The starting design was a nanobody (VHH) against the acyl carrier protein (ACP) of Mycoplasmopsis.

Target sequence: MNTREIIIKKLQNLTKVKFNEDSLLEDLKIDSLDLAELIIEAEQAFEISIDDNKLNDVKTVKDVILLIENSN

Starting nanobody sequence: QVQLVESGGGVVQPGRSLRLSCAASGFTGILVVMGWYRQAPGKQRELVASIEILGGTTNYADSVKGRFTISRDNSKNTMYLQMNSLKPEDTAVYYCATLSLSRRTLVLETHWGQGTQVTVSS

Modelled complex:
Amino acid sequence: MNTREIIIKKLQNLTKVKFNEDSLLEDLKIDSLDLAELIIEAEQAFEISIDDNKLNDVKTVKDVILLIENSN
Amino acid sequence: QVQLVESGGGVVQPGRSLRLSCAASGFTGILVVMGWYRQAPGKQRELVASIEILGGTTNYADSVKGRFTISRDNSKNTMYLQMNSLKPEDTAVYYCATLSLSRRTLVLETHWGQGTQVTVSS
């Protein structure tokens, strides 16, 4: 399972809202704490260090996926 | 070390506007929420406005809805509070506050600025 599939599956577990990569995170009704925990879990699982300044620019599901993929 | 640098307070007449700024730096965890609180003399500190860093959701106290706007400059971790149609009851010390999630302990950490005085009087 590639990085994209893993992240989408994790997001599916955090929301009841159906979404695609173009969906805004704010529309998913996910607790901001749960999102922060997902980021930390991704750092540990993929052994990466995500730039906190780039987190500020995340708005969509795709943005999260690309942030994690590009931090390696 | 976390640093919150506030600016923009002052003395203004009712009906006028002010814009507060808060620059945040030095976090070792993930910044989750930024917000403005205020405390008038003899009163409890109260939430004025907040913004969630991931997703951008904003929240406002009922007393400021439609008059105040919180916003953020993503590139600088700087938060702003635009305060329009100021009233004497808005007189208070305004504090910048942040909530972050520690990567090491997974514990939420709160940090406060020193505060900036806003006085609305004729």

All structures, and every gain or loss in binding, were computed rather than measured. Numbering runs sequentially along each chain, without an antibody scheme.

The nanobody sat on a largely helical face of ACP. Its Ile30 in CDR1 and Leu101, Leu106 and Leu108 in CDR3 covered a nonpolar patch formed by target Leu33, Ala36, Ile39 and Ile40, while its Arg103 made salt bridges with target Glu43 and Asp52. Binder Val32 and Glu52 met target Ser32, binder Leu54 lay against target Leu35, and framework residues Arg72, Asn74 and Asn77 hydrogen-bonded to target Asn56. Each mutant was made from, and compared with, the best design so far, called the incumbent.

## Mutant 1: F27R

F27R put arginine in place of a CDR1 phenylalanine that had no stable contact with ACP. Predicted binding was essentially unchanged, and the starting design remained the incumbent. Arg27 only grazed target Asp52, probably too loosely to profit from the opposite charge, and binder Asn74 lost its backbone hydrogen bond to target Asn56.

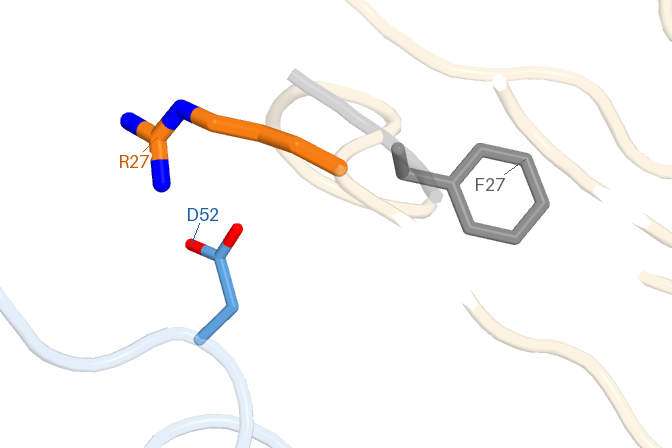
F27R beside target Asp52, with the old side chain in gray, the new one in orange and the target in blue. These views use one predicted model apiece and draw its polar contacts as dashes; a bond that most other predictions lack is treated as absent in the text.

## Mutant 2: L54I

L54I exchanged the CDR2 leucine resting on target Leu35 for its isomer. The mutant was predicted to bind better and became the incumbent. Ile54 touched target Ser32, Leu35 and Val58, and its backbone hydrogen-bonded to Ser32, although binder Asn77 lost its bond to target Asn56. Branching closer to the backbone apparently suited this surface.

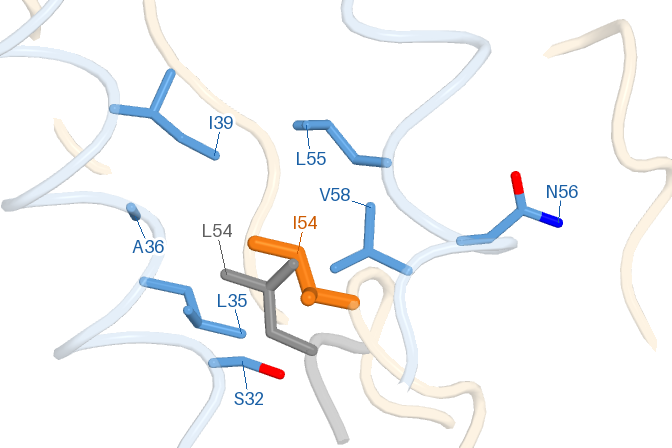
L54I among target residues including Ser32, Leu35 and Val58.

## Mutant 3: L101F and R103N

In CDR3, L101F enlarged a leucine touching target Leu33, Ala36, Glu37 and Ile40, while R103N removed the arginine paired with target Glu43 and Asp52. The pair was predicted to bind far worse and was dropped. Phe101 kept the same neighbors, but Asn103 held no lasting contact. Binder Arg104 took over both salt bridges, evidently without rescuing the design. Either change could have been responsible.

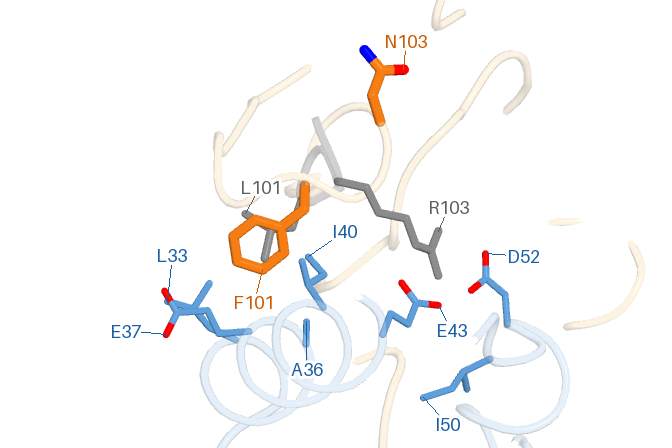
L101F and R103N with target Ala36, Ile40, Glu43 and Asp52.

## Mutant 4: T57G and E109T

T57G in CDR2 and E109T in CDR3 altered two residues without steady contacts to ACP. Better binding was predicted, and both changes entered the incumbent. Gly57 just brushed target Glu26, and Thr109 stayed off the interface. Elsewhere, binder Val32 gained a backbone hydrogen bond to target Ser32, and binder Glu52 and Ile54 reached target Asp31 and Ala36, respectively. Glycine may have let CDR2 settle, or removing a negative charge may have helped against this acidic face; the two were not separated.

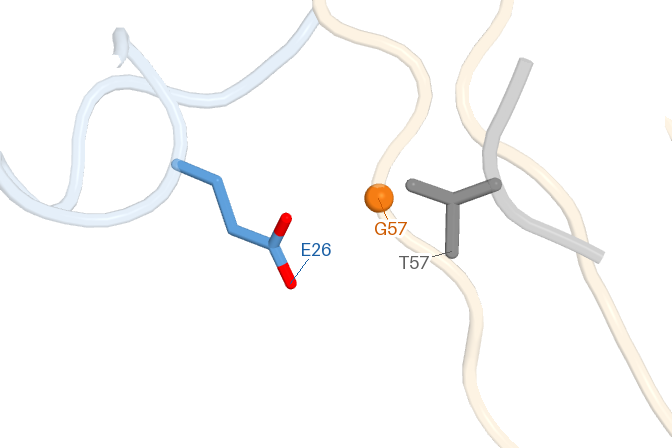
T57G near target Glu26.

## Mutant 5: I54L and G57T

I54L and G57T restored two original CDR2 residues. Ile54 had by now contacted target Ser32, Leu35, Ala36, Leu55 and Val58, whereas Gly57 scarcely reached target Glu26. This mutant was predicted to bind far worse, so the incumbent stood. Leu54 kept only target Leu35, Leu55 and Val58, and Thr57 remained peripheral. Binder Glu52 gained a hydrogen bond to target Ser32, but binder Ile30 and Val32 lost contacts, suggesting that the disturbance spread into CDR1.

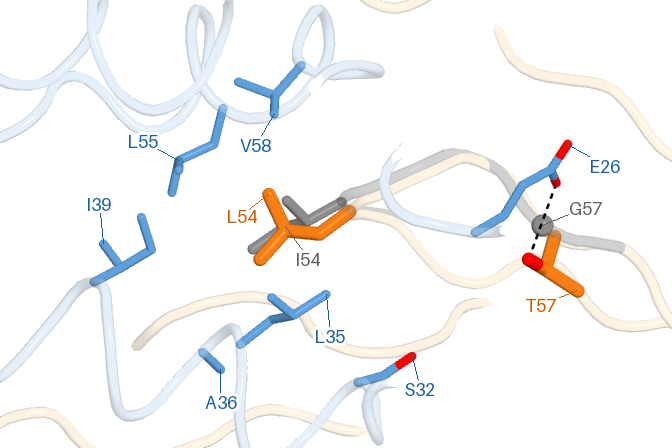
I54L and G57T with target Glu26, Ser32, Leu35, Leu55 and Val58.

## Mutant 6: E52H

E52H replaced the CDR2 glutamate that lay against target Asp31 and Ser32 and hydrogen-bonded to the latter's backbone. The prediction was for worse binding, and glutamate stayed. His52 still touched and hydrogen-bonded to the serine, but binder Val32 lost its backbone bond there and its contact with target Leu33, while binder Ile30 left target Ala36. The ring may have nudged CDR1 out of place.

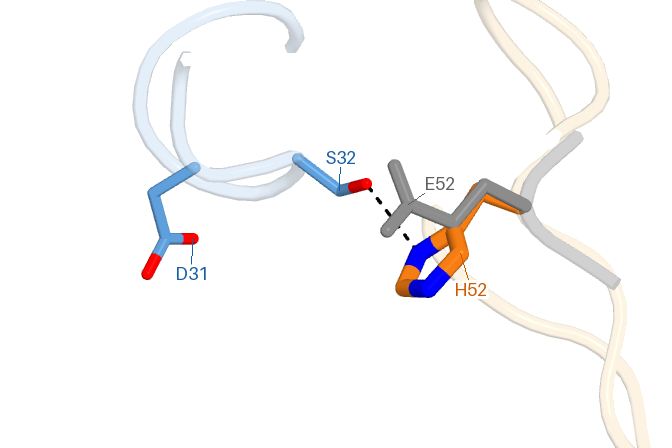
E52H beside target Asp31 and Ser32.

## Mutant 7: G55N

G55N added a side chain to a CDR2 glycine whose backbone hydrogen-bonded to that of target Val58. Predicted to bind far worse, the mutant was set aside. Asn55 bonded instead to target Ser32 and the backbone of target Ile30, while binder Val32 and Glu52 each lost an interaction with that serine. The close approach to Val58 probably depended on glycine's small size or flexibility.

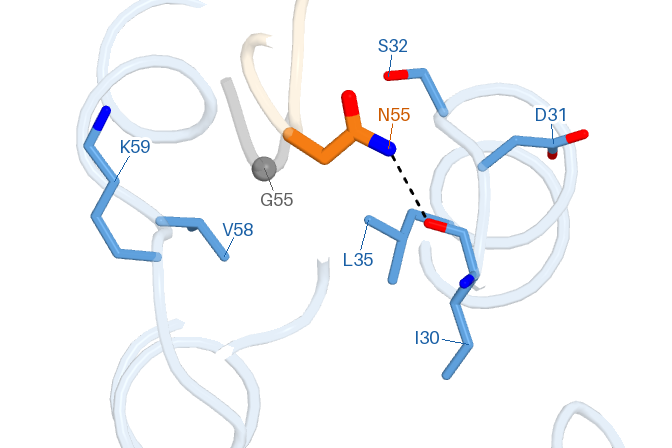
G55N with target Ile30, Ser32 and Val58.

## Mutant 8: I54L

I54L, now made alone, changed the isoleucine nestled among target Ser32, Leu35, Ala36, Leu55 and Val58. Binding was predicted to be far worse, and isoleucine was retained. Leu54 kept all those partners except Val58. Binder Gly55 also lost its backbone bond to that valine, and binder Glu52 parted from target Asp31. Side-chain shape thus seemed to position the surrounding loop, and this change could have sufficed to explain mutant 5.

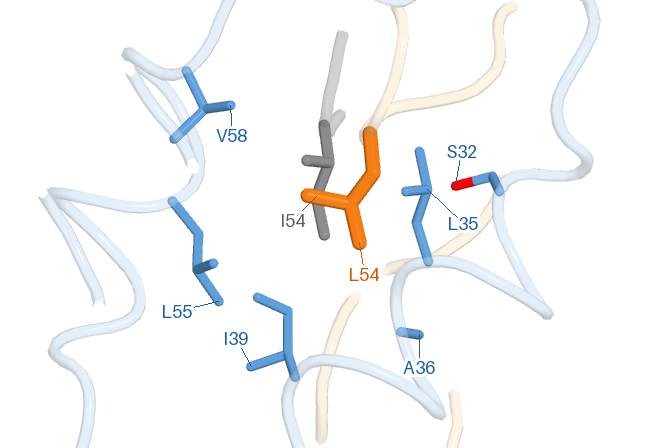
I54L among target Ser32, Leu35, Ala36, Leu55 and Val58.

## Mutant 9: I54S

I54S put a small polar residue where the same isoleucine met its mostly nonpolar neighbors. This mutant, too, was predicted to bind far worse and was discarded. Ser54 preserved the backbone hydrogen bond to target Ser32 but none of the packing. Binder Glu52 gained a hydrogen bond to that serine while nearing the like-charged target Asp31. With the leucine results, this implied that the site needed both nonpolar bulk and a particular shape.

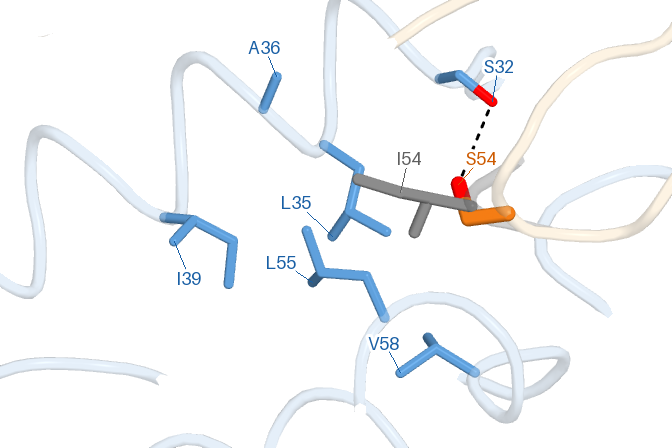
I54S with target Ser32, Leu35, Leu55 and Val58.

## Mutant 10: S100T

S100T added a methyl group to a CDR3 serine that made no persistent contact with ACP. The mutant was predicted to bind better and took over as incumbent. Thr100 likewise stayed clear of the target, and the only new feature was the closeness of two negative charges, binder Glu52 and target Asp31. The contacts did not explain the gain, although a branched residue might have steadied CDR3.

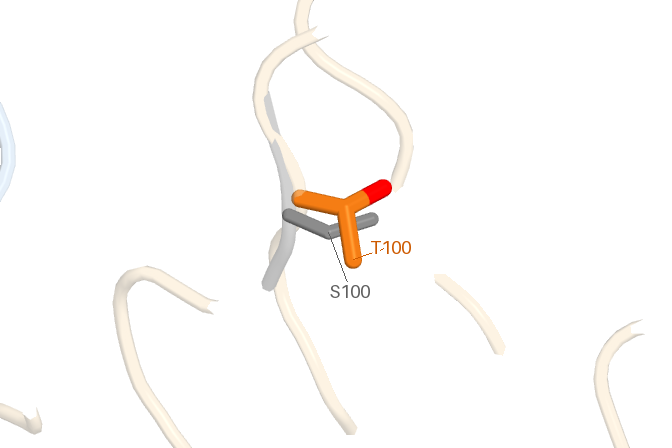
S100T, with no target residue near enough to be drawn.

## Mutant 11: L101T and R103K

L101T shortened the CDR3 leucine lying on target Ala36, Glu37 and Ile40, and R103K replaced the arginine that touched Ile40 and bridged to target Glu43 and Asp52. Far worse binding was predicted, and neither change was kept. The pose shifted, leaving Thr101 on target Leu33 and moving binder Ile30 from target Ala36 and Ile40 to Asp52 and Leu55. Lys103 kept both salt bridges and added hydrogen bonds. Lost nonpolar coverage was a plausible cause, though neither change was tested alone.

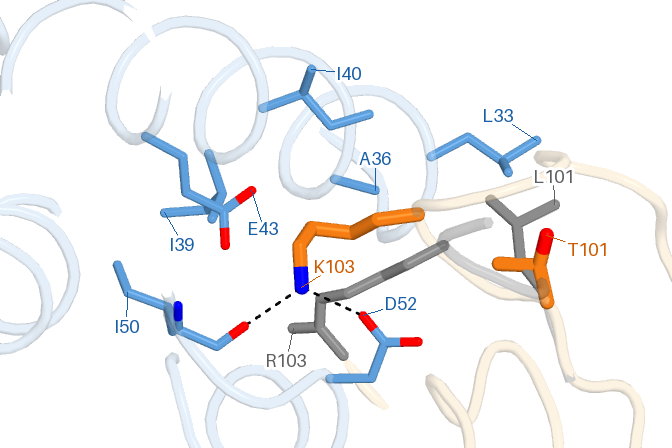
L101T and R103K with target Leu33, Ile40, Glu43 and Asp52, the old binder superimposed on the new pose.

## Mutant 12: V32D and G57A

V32D placed a charge on the CDR1 position that touched target Ser32 and Leu33, and G57A added a methyl group in CDR2 at the fringe of target Glu26. The combination was predicted to bind far worse and was rejected. The nanobody adopted a different pose, with its Asp32 hydrogen-bonded to target Ser32 but away from Leu33, and its Ala57 without a steady partner. A carboxylate probably suited this nonpolar, acid-flanked spot poorly, though the alanine may have contributed.

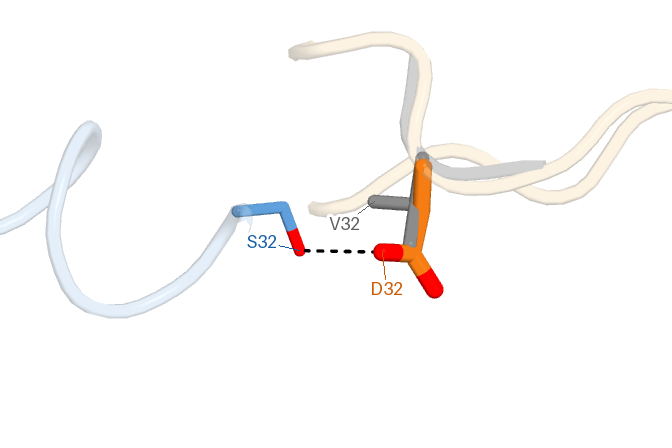
V32D beside target Ser32, the old binder superimposed on the new pose.

## Mutant 13: E52K

E52K reversed the charge of the CDR2 glutamate, which bonded to the backbone of target Ser32 close to target Asp31. The mutant was predicted to bind worse, leaving the incumbent in place. Lys52 formed a salt bridge with target Glu26, but binder Val32 and Ile54 both lost their backbone bonds to target Ser32. As with histidine, disrupting the network around that serine seemed to cost more than relieving the repulsion gained.

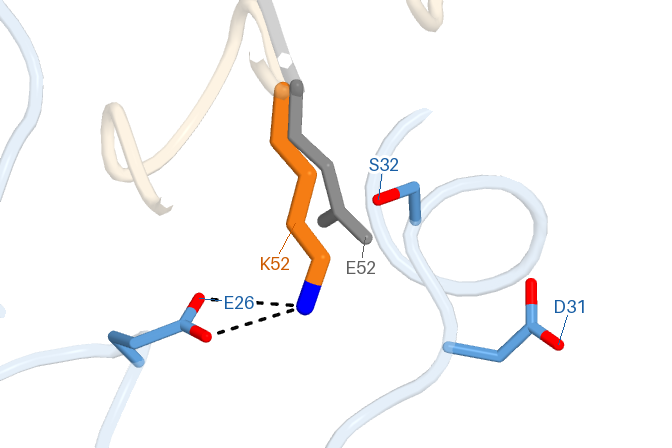
E52K with target Glu26, Asp31 and Ser32.

## Mutant 14: G55E

G55E introduced glutamate at the CDR2 glycine paired with the backbone of target Val58. Predicted binding was far worse, and glycine was kept. The nanobody sat differently, with Glu55 pressed against target Asp31 and the Val58 bond gone. Repulsion may have played a part, but neutral asparagine had also fared badly, which pointed to the loss of glycine itself.

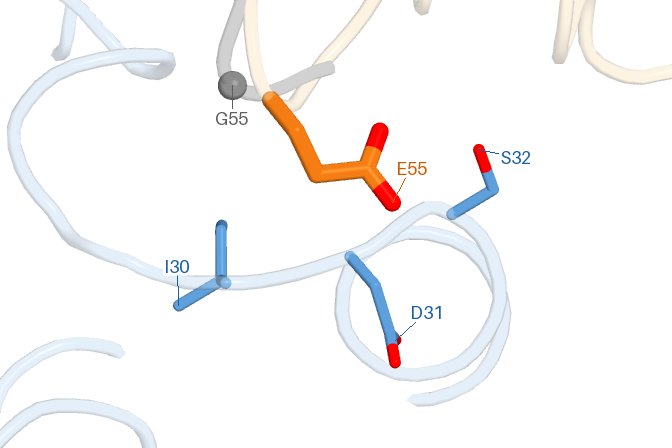
G55E with target Ile30, Asp31 and Ser32, the old binder superimposed on the new pose.

## Mutant 15: I53L and G57E

I53L and G57E altered two marginal CDR2 residues: Ile53 skimmed target Ser32, Leu55 and Asn56, and Gly57 skimmed target Glu26. Together they were predicted to make binding far worse and were not carried forward. Leu53 rested on target Leu55, Glu57 lay near the like-charged Glu26, and binder Val32 lost its backbone bond to target Ser32. Repulsion or reduced loop flexibility was a likely factor, but an effect of the leucine could not be excluded.

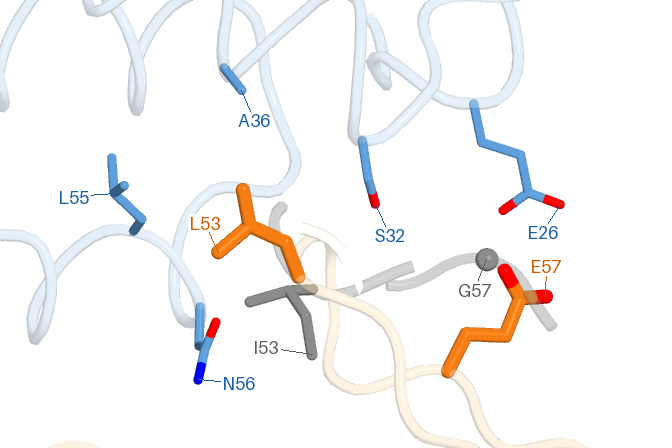
I53L and G57E with target Glu26, Ser32, Leu55 and Asn56.

## Mutant 16: I30H and L101Y

I30H in CDR1 and L101Y in CDR3 substituted rings for two aliphatic side chains that shared target Ala36 and Ile40. The mutant was predicted to bind far worse and was abandoned. It could not be placed reliably on ACP, so its contacts were unknown. Larger, more polar groups may have fitted poorly on the helix.

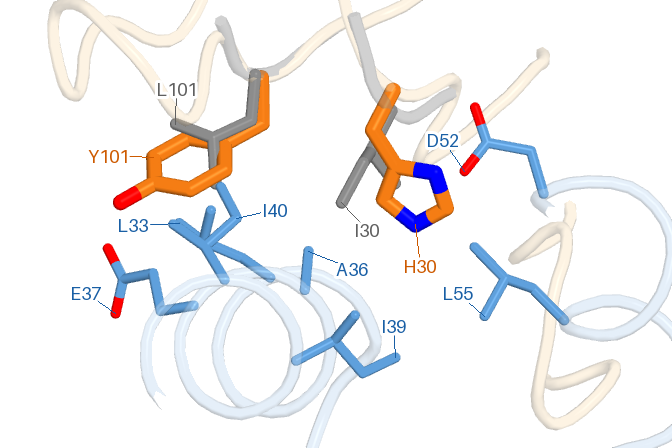
I30H and L101Y near target Ala36, Glu37 and Ile40, the mutant overlaid on the earlier design's pose.

## Mutant 17: R103Y

R103Y removed the charge from the CDR3 residue that lay across target Ile40 and paired with target Glu43 and Asp52. The prediction was again far worse binding, and arginine stayed. No dependable pose emerged from which to read new contacts. Tyrosine cannot form those salt bridges, which was the likely reason and was consistent with the asparagine in mutant 3.

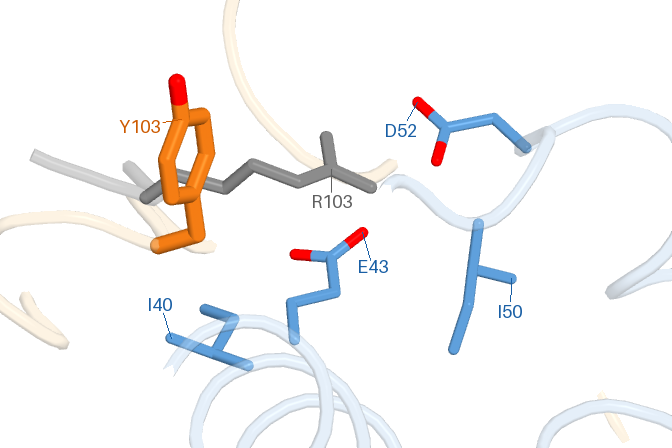
R103Y near target Ile40, Glu43 and Asp52, the mutant overlaid on the earlier design's pose.

## Mutant 18: I30V

I30V trimmed one carbon from the CDR1 isoleucine covering target Ala36 and Ile40. The mutant was predicted to bind worse and was not adopted. Val30 held Ile40 but lost Ala36, suggesting that valine was too short to span both.

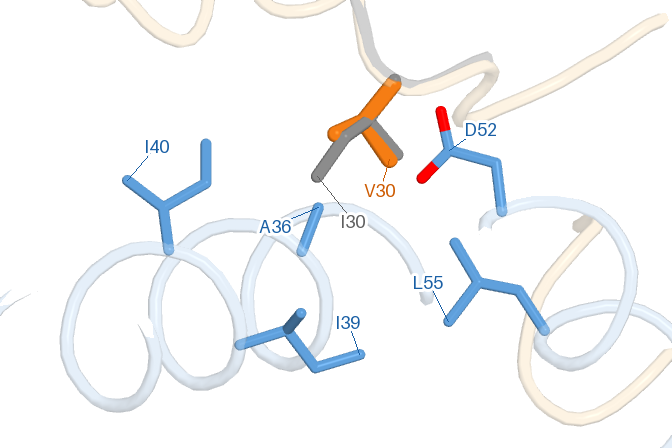
I30V with target Ala36, Ile39 and Ile40.

## The final design

The best design was mutant 10, which carried L54I, T57G, S100T and E109T. It was predicted to bind far better than the starting design, and its interface was modelled with confidence.

Final nanobody sequence: QVQLVESGGGVVQPGRSLRLSCAASGFTGILVVMGWYRQAPGKQRELVASIEIIGGGTNYADSVKGRFTISRDNSKNTMYLQMNSLKPEDTAVYYCATLTLSRRTLVLTTHWGQGTQVTVSS

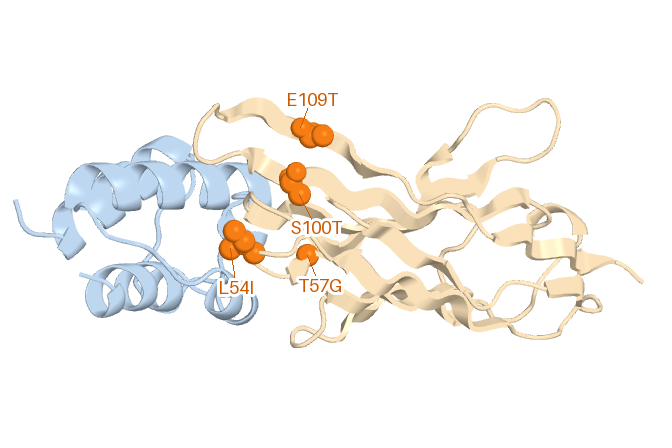
The whole final complex, with ACP in pale blue, the nanobody in pale orange and the side chains that differ from the start as orange spheres.

The predictions favored aliphatic side chains over the nonpolar patch around target Leu33, Ala36 and Ile40, supplied by binder Ile30, Val32, Leu101, Leu106 and Leu108. They also favored arginine at binder position 103, opposite target Glu43 and Asp52. In CDR2, they preferred isoleucine at 54 against target Leu35, Leu55 and Val58, glycine at 55 for the backbone pairing, and glutamate at 52, which joined binder Val32 and Ile54 in bonding to target Ser32. Framework Arg72 and Asn74 held target Asn56 but were never varied. Binder Thr100, and Gly57 with Thr109 as a pair, helped with little or no direct contact.

The predictions argued against shrinking or reshaping the nonpolar anchors, giving binder position 55 a side chain, or trading the bonds to target Ser32 for a new salt bridge. Every mutant that added an acidic residue was also predicted to bind this acidic face far worse.